Our starting design is a minibinder of 81 residues that sits with two helices against its target, a Nudix hydrolase domain-containing protein from Actinomycetes. Every structure and outcome we will look at is computed rather than measured, with binding effects predicted from modelled interfaces.

Here is the target: MSDAPPAHHPRQPGDGWVECACGRRHWGLHGAAGLLLVRRDADGTPLAVVLQHRALWSDQGGTWGVPGGARMPGESPEHAALREAEEEAGIDRVSVRLRESRVLQHDDWSYTTVIADEVGPVQPTVTDAESVELRWVPVDEVAALPLLPAFAAAWPHLRERLVGLGHG

And here is the starting design: QLTDAEELAKLNAIEPQLTEFMKKNLKRIADLKARVKRLRKAGEKKAAAIAMKKLRRALRVRKDYINIYKGVMKRKREILQ

A model of the two together, with the target as the first chain:
């Protein structure tokens, strides 16, 4: 049960599992990307990030992570992150400004976290059957949530990057 | 790998959350249908088209929920035989 989602067909080109030489399976035939959207105060200090609460019936159900998904063939990670955030969370790309992309590279697969600032009002919403909540989570509260394991591992470094970037 | 007892416990935990969201989805569909009807009657063609796109998405989500629910119930029956 730990390796596979319920038997749903891929919805888009690029949806699918990769059998990686690292010994694990990863979602996304062409890699995956997600949007780490940050809300800052007037001084540029990170206040909150948008996280997605995965439904119990979905892969890694009950965990929290960034909105994201598999890249399409030929799609940049930045475009994939924006597209997925719009589709899964209702985040309008005109309301965000991309800052930095961070790649987690495995032997046969990669995941890109695209860091973006909220520059217009964003109120994320549930838009698919795989999420039960989209929420602005205060940065101090993120580590206390049941995070997707890969996101949990990345979060301390990502938080440092959010702080280091400031308003830029 | 889960035993049958462990899998049944997981399915029993999934079912109430799934039912709750299926109810919310039905309400959203009903609300969107009413909104489309109101906007069309008022001559608001662009707003009606936007609401219709949201309605089509909510209906696709309903189809997905039904398929997930069927799978949960089918698997529970298989375990309990």
């Amino acid at each position: 049960m730990s390796d596979a989602p319920p038997a749903h067909h891929p919805r888009q080109p690029g949806d699918g599992w990769v059998e990686c030489a690292c010994g694990r399976r990863h979602w996304g035939l062409h890699g995956a990307a997600g949007l780490l959207l940050v809300r800052r105060d007037a001084d540029g200090t990170p206040l909150a990030v948008v996280l997605q609460h995965r439904a119990l019936w979905s892969d890694q159900g009950g965990t929290w992570g960034v909105p994201g998904g598999a890249r399409m063939p030929g799609e940049s990670p930045e475009h994939a992150a924006l597209r997925e955030a719009e589709e899964e969370a209702g985040i309008d790309r005109v309301s965000v400004r991309l800052r930095e992309s961070r790649v987690l590279q495995h032997d046969d697969w990669s995941y890109t976290t695209v860091i973006a600032d909220e520059v217009g009002p964003v109120q994320p919403t549930v838009t698919d059957a795989e999420s039960v909540e989209l929420r602005w989570v205060p940065v101090d509260e993120v580590a206390a949530l049941p995070l997707l394991p890969a996101f949990a591992a990345a979060w301390p470094h990502l938080r440092e990057r959010l702080v280091g970037l400031g308003h830029g | 790998q889960l035993t049958d007892a462990e899998e049944l416990a997981k399915l029993n935990a999934i079912e109430p959350q799934l039912t709750e969201f299926m109810k919310k989805n039905l309400k959203r569909i009903a609300d969107l249908k009413a909104r489309v009807k109101r906007l069309r009657k008022a001559g608001e063609k662009k707003a009606a088209a936007i609401a219709m796109k949201k309605l089509r998405r909510a209906l696709r989500v309903r189809k997905d929920y039904i398929n997930i629910y069927k799978g949960v119930m089918k698997r529970k029956r298989e375990i309990l035989q």

The binder rests on a surface made mostly of loops. From its first helix, I14, Q17, L18 and F21 gather around the target's W57, with I14 also reaching the target's L56, and Q17 and F21 its V132. From the second helix, I68 lies against the target's H8 and W57, V61 against its D128 and A129, and Y65 against A129. That helix makes polar contacts too: the binder's R57 donates a hydrogen bond to the backbone of the target's E87, and the binder's D64 forms a salt bridge with the target's R11. Each trial makes a substitution in the binder and is compared with the running best, which for now is this design.

With L2→F, the modelled complex seems about as tightly bound as before. Position 2 lies in a loop at the beginning of the binder, where neither leucine nor phenylalanine keeps up any contact with the target. A larger hydrophobic group presumably has little to offer without a surface to cover, and we keep L2.

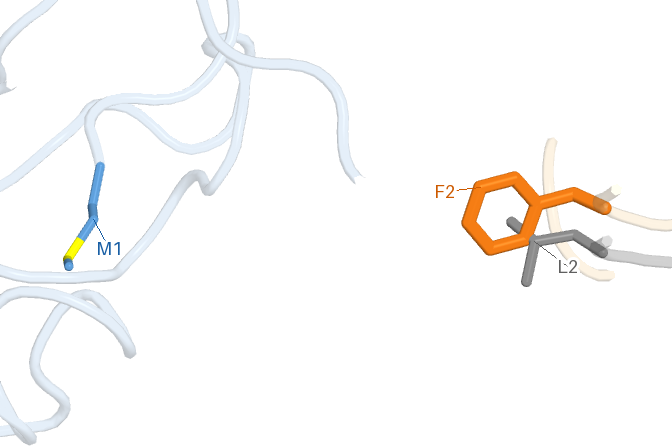
L2→F near the target's M1, with the old side chain in gray, the new one in orange and the target in blue. Each close-up shows one of several predicted models, with close polar atoms joined by dashes; the text counts only contacts that most of the models share.

The substitution L18→H is predicted to underperform the running best. Leucine at this position on the first helix lies against the target's W57, whereas with histidine the binder cannot be placed on the target with confidence. We therefore have no new contacts to read, but a polar, flat ring may be a poor replacement for a branched hydrocarbon beside that tryptophan. L18 stays.

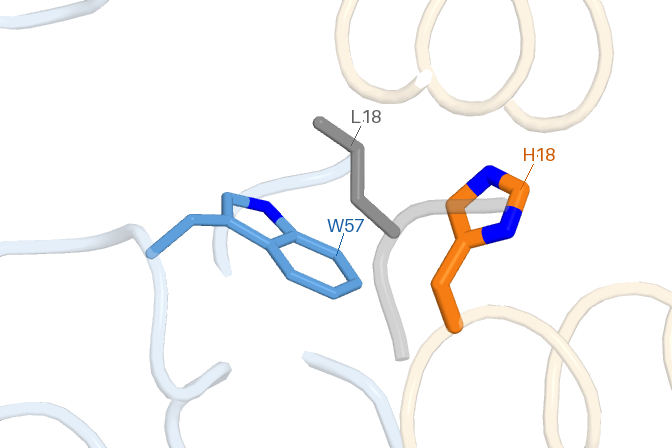
L18→H beside the target's W57.

I14→M, compared with the running best, is predicted to roughly preserve affinity for the target. Isoleucine on the first helix rests on the target's L56 and W57, and methionine rests on the same residues. Both side chains are nonpolar and similar in size, so they seem to do the same job here. With no clear gain, we keep I14.

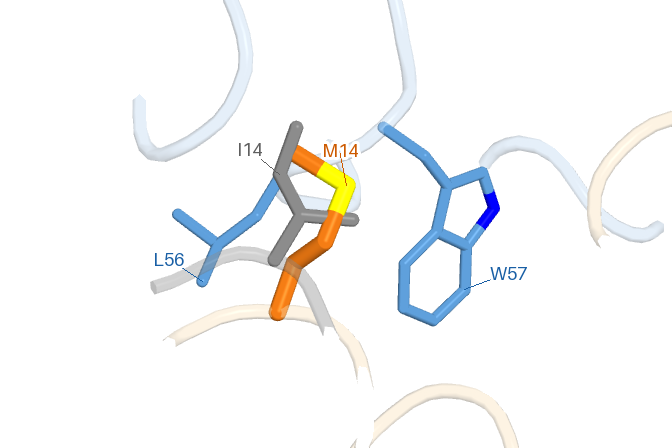
I14→M with the target's L56 and W57.

If we introduce K10→R, what we see is little change in predicted binding. The lysine, earlier on the first helix, has no lasting contact with the target, and arginine only grazes the target's L56, W57 and S58. The side chain remains long and positively charged, and so light a touch probably adds little. We stay with K10.

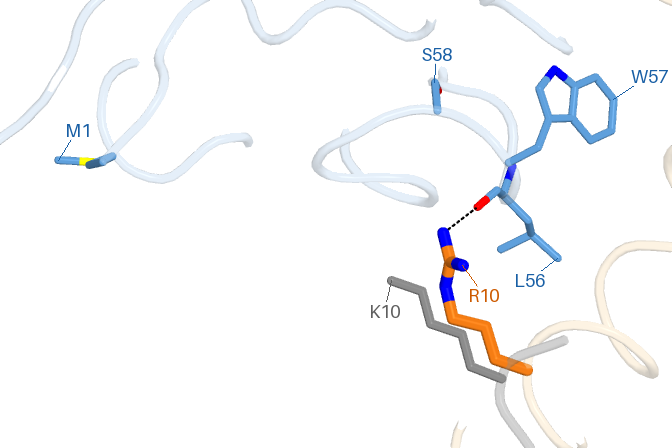
K10→R with the target's M1, L56, W57 and S58.

With Q17→D, the modelled complex seems far more loosely bound. Glutamine reaches from the first helix to the target's W57 and V132, while the aspartate variant has no dependable placement. Aspartate is shorter and charged, so a plausible reading is that it gives up that packing and brings a group that needs water up against nonpolar side chains. We keep Q17.

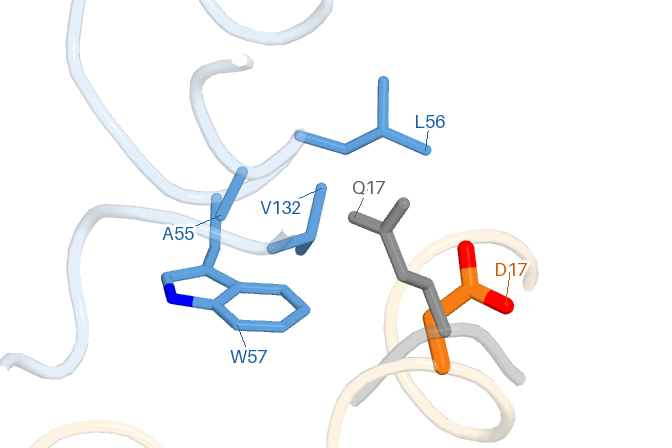
Q17→D among the target's A55, L56, W57 and V132.

The substitution A13→L is predicted to outperform the running best. Alanine at this spot on the first helix only brushes the target's L56, and leucine does no more, so the contacts do not explain the gain. A little extra nonpolar surface at the rim of the interface might help, though that is conjecture. We carry L13 forward in the new running best.

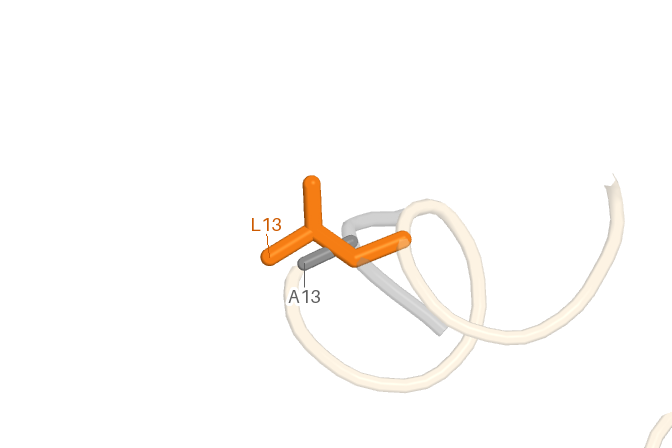
A13→L, with no target residue near enough to be drawn.

K53→I, compared with that new running best, is predicted to reduce affinity for the target. Neither side chain holds a contact with the target from this position on the second helix. Farther along the helix, however, V61 loses its packing against the target's A129, and D64 loses its salt bridge to the target's R11. Trading a flexible, charged residue for a beta-branched one may subtly alter how the helix sits. K53 stays.

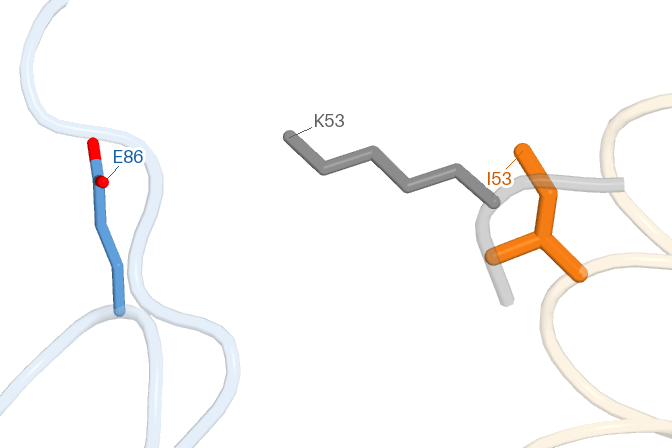
K53→I near the target's E86.

If we introduce F21→W, what we see is much looser predicted binding. Phenylalanine on the first helix fits against the target's W57 and V132, but with tryptophan no reliable arrangement of the complex emerges. Tryptophan is still aromatic and largely hydrophobic, which suggests that the difficulty is its larger, rigid ring system. We set this substitution aside.

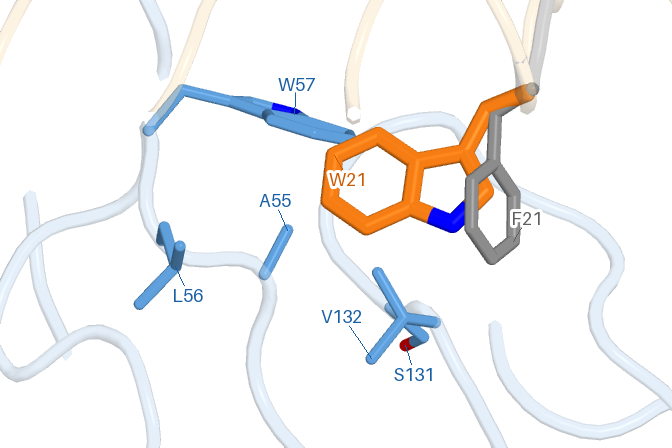
F21→W, laid onto the earlier design's pose, with the target's A55, L56, W57, S131 and V132.

With D64→S, the modelled complex seems more loosely bound. The aspartate on the second helix pairs with the target's R11, whereas the small, neutral serine merely skims the target's H8 and A129. The binder also shifts, and relative to the running best its Q17 picks up a hydrogen bond to the backbone of the target's L56 and packing against V132. Those gains apparently do not make up for what aspartate supplies in charge or reach, so we keep D64.

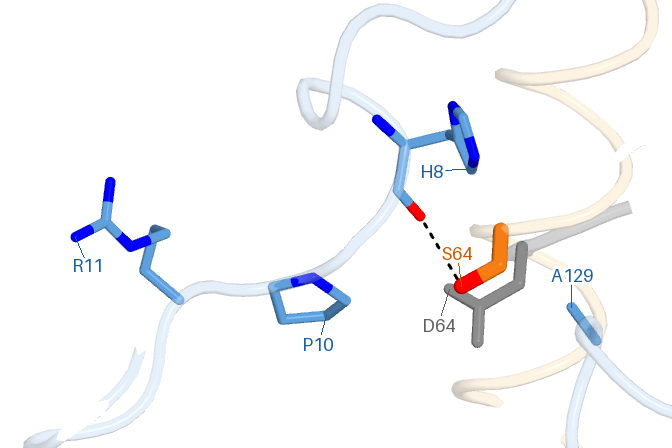
D64→S with the target's H8, P10, R11 and A129.

The substitution R57→L is predicted to fall far short of the running best. Arginine extends from the second helix to make a hydrogen bond with the backbone of the target's E87, and the leucine variant cannot be positioned with any certainty. Leucine's side chain is shorter and has no hydrogen bond donor, so the likely cost is a polar anchor for this part of the helix. R57 stays.

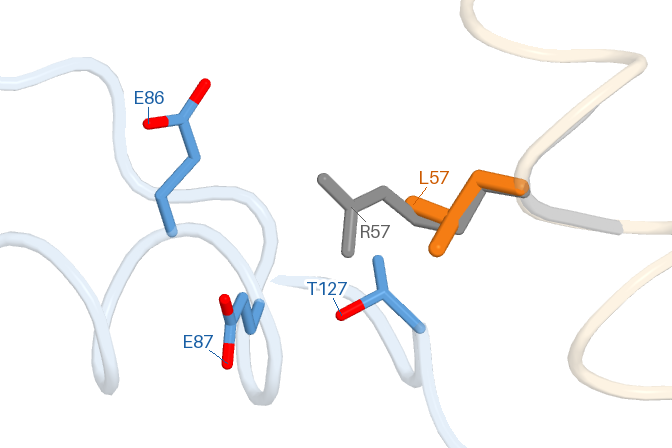
R57→L, laid onto the earlier design's pose, with the target's E86, E87 and T127.

L18→M, compared with the running best, is predicted to reduce affinity sharply. Where leucine leans on the target's W57, methionine leaves us with no trustworthy picture of the interface. Since methionine is nonpolar, polarity alone cannot account for both this trial and the histidine one. The position may depend on the compact, branched shape that both replacements lack. We keep L18.

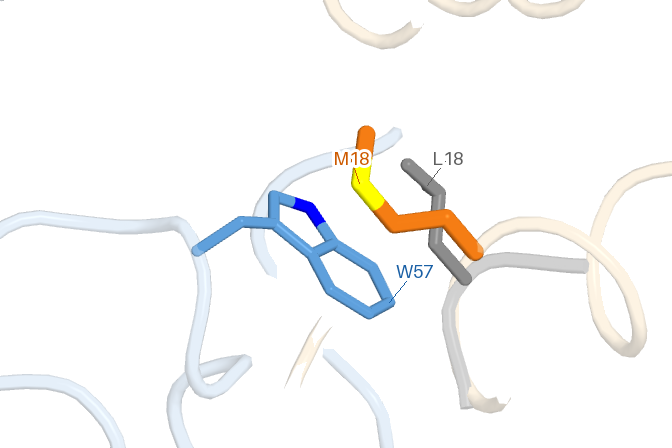
L18→M, laid onto the earlier design's pose, beside the target's W57.

If we introduce F21→Y, we can expect much looser binding. Tyrosine adds only a hydroxyl to the ring that meets the target's W57 and V132, yet the binder no longer finds a convincing seat. Taken together with tryptophan, this suggests a snug, nonpolar site that has trouble accepting a rigid ring made larger or more polar. The running best is unchanged.

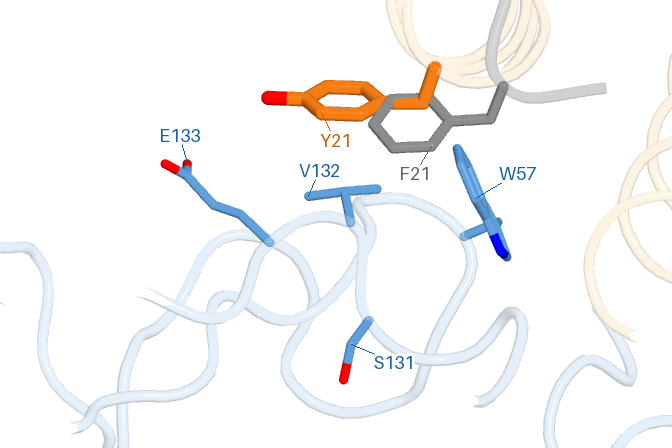
F21→Y with the target's W57, S131, V132 and E133.

With F21→M, the modelled complex seems far more tightly bound. Methionine keeps phenylalanine's contacts with the target's W57 and V132 and also reaches V126. Elsewhere, the binder's Q17 gains a hydrogen bond to the backbone of the target's L56 and packing against V132, while the binder's D64 settles against the target's A129 and gives up its salt bridge to R11. We can infer that a slim, flexible, nonpolar chain follows this surface better than any of the rings tried, perhaps letting the whole binder settle. That salt bridge is evidently dispensable in this arrangement. M21 joins L13 in the running best.

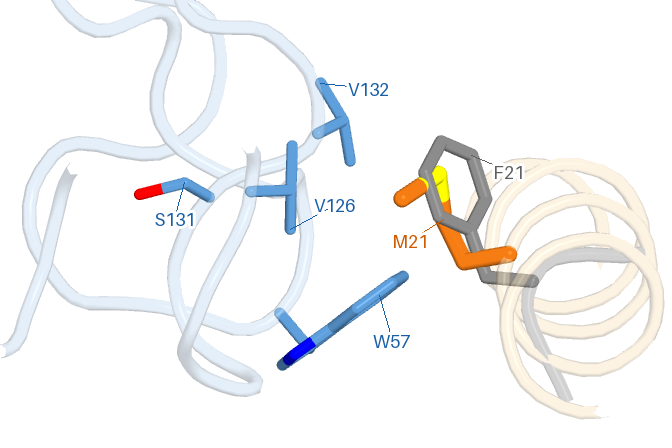
F21→M with the target's W57, V126, S131 and V132.

The substitution L18→V is predicted to roughly match this running best. Valine lies against the target's W57 as leucine does, although the binder's V61 loses touch with the target's A129. Valine is smaller but still branched and aliphatic, which fits the idea that shape matters at position 18. We should be cautious, because histidine and methionine are tested alongside F21, and valine alongside M21. L18 stays.

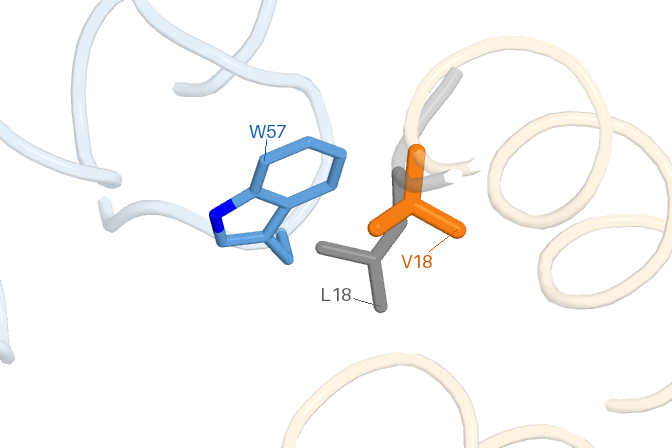
L18→V beside the target's W57.

K10→F, compared with the running best, is predicted to reduce affinity greatly. Lysine makes no persistent contact, and phenylalanine comes only faintly into touch with the target's L56, so the contacts leave a loss this large unexplained. Given that arginine is tolerated, this position at the edge may prefer a flexible, charged side chain to a hydrophobic ring. We keep K10.

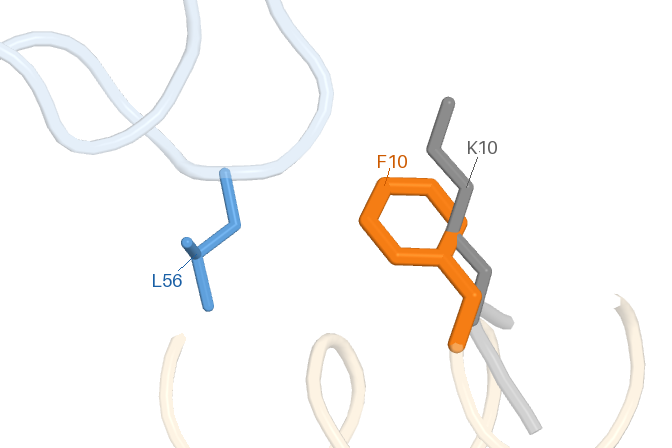
K10→F near the target's L56.

That leaves A13→L + F21→M as the best design overall. It is predicted to bind far better than the starting design, and its interface is modelled with confidence.

Here is its sequence: QLTDAEELAKLNLIEPQLTEMMKKNLKRIADLKARVKRLRKAGEKKAAAIAMKKLRRALRVRKDYINIYKGVMKRKREILQ

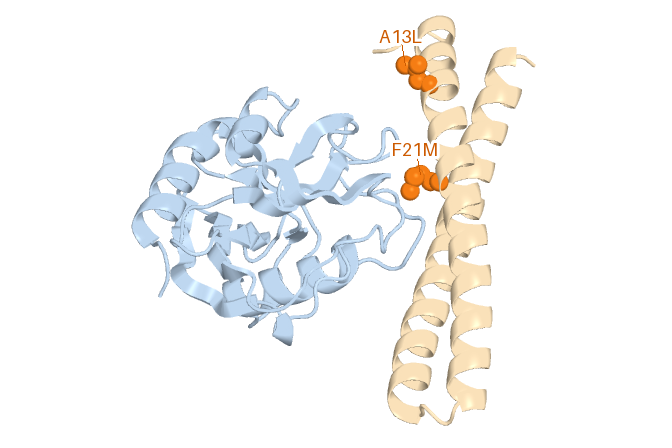
The whole final complex, with the target in pale blue, the binder in pale orange and the side chains of A13→L + F21→M as orange spheres.

So what does this target want from a binder? The predictions favor a close, largely nonpolar fit around the target's W57, supplied in the final design by I14, Q17, L18 and M21 on the first helix and Y65 and I68 on the second. At binder position 21 they favor flexible methionine, which also reaches the target's V126 and V132. Position 18 does best with a branched aliphatic residue, leucine or valine, while position 14 accepts isoleucine or methionine. Glutamine suits position 17, where it combines packing with a hydrogen bond to the backbone of the target's L56, and leucine is preferred to alanine at 13, for reasons the contacts do not reveal.

On the second helix, the predictions favor arginine at 57, which in the final design makes hydrogen bonds to the backbone of the target's E87 and T127. The binder's V61 covers the target's D128 and A129, and its D64 lies against H8 and A129. Aspartate is preferred to serine there, though that comparison comes from a design that still has the salt bridge.

The choices they steer us away from in the binder are tryptophan or tyrosine at 21, histidine or methionine at 18, aspartate at 17 and leucine at 57. They also disfavor phenylalanine at 10 and isoleucine at 53, where the charged lysines appear worth keeping even though neither holds a lasting contact with the target.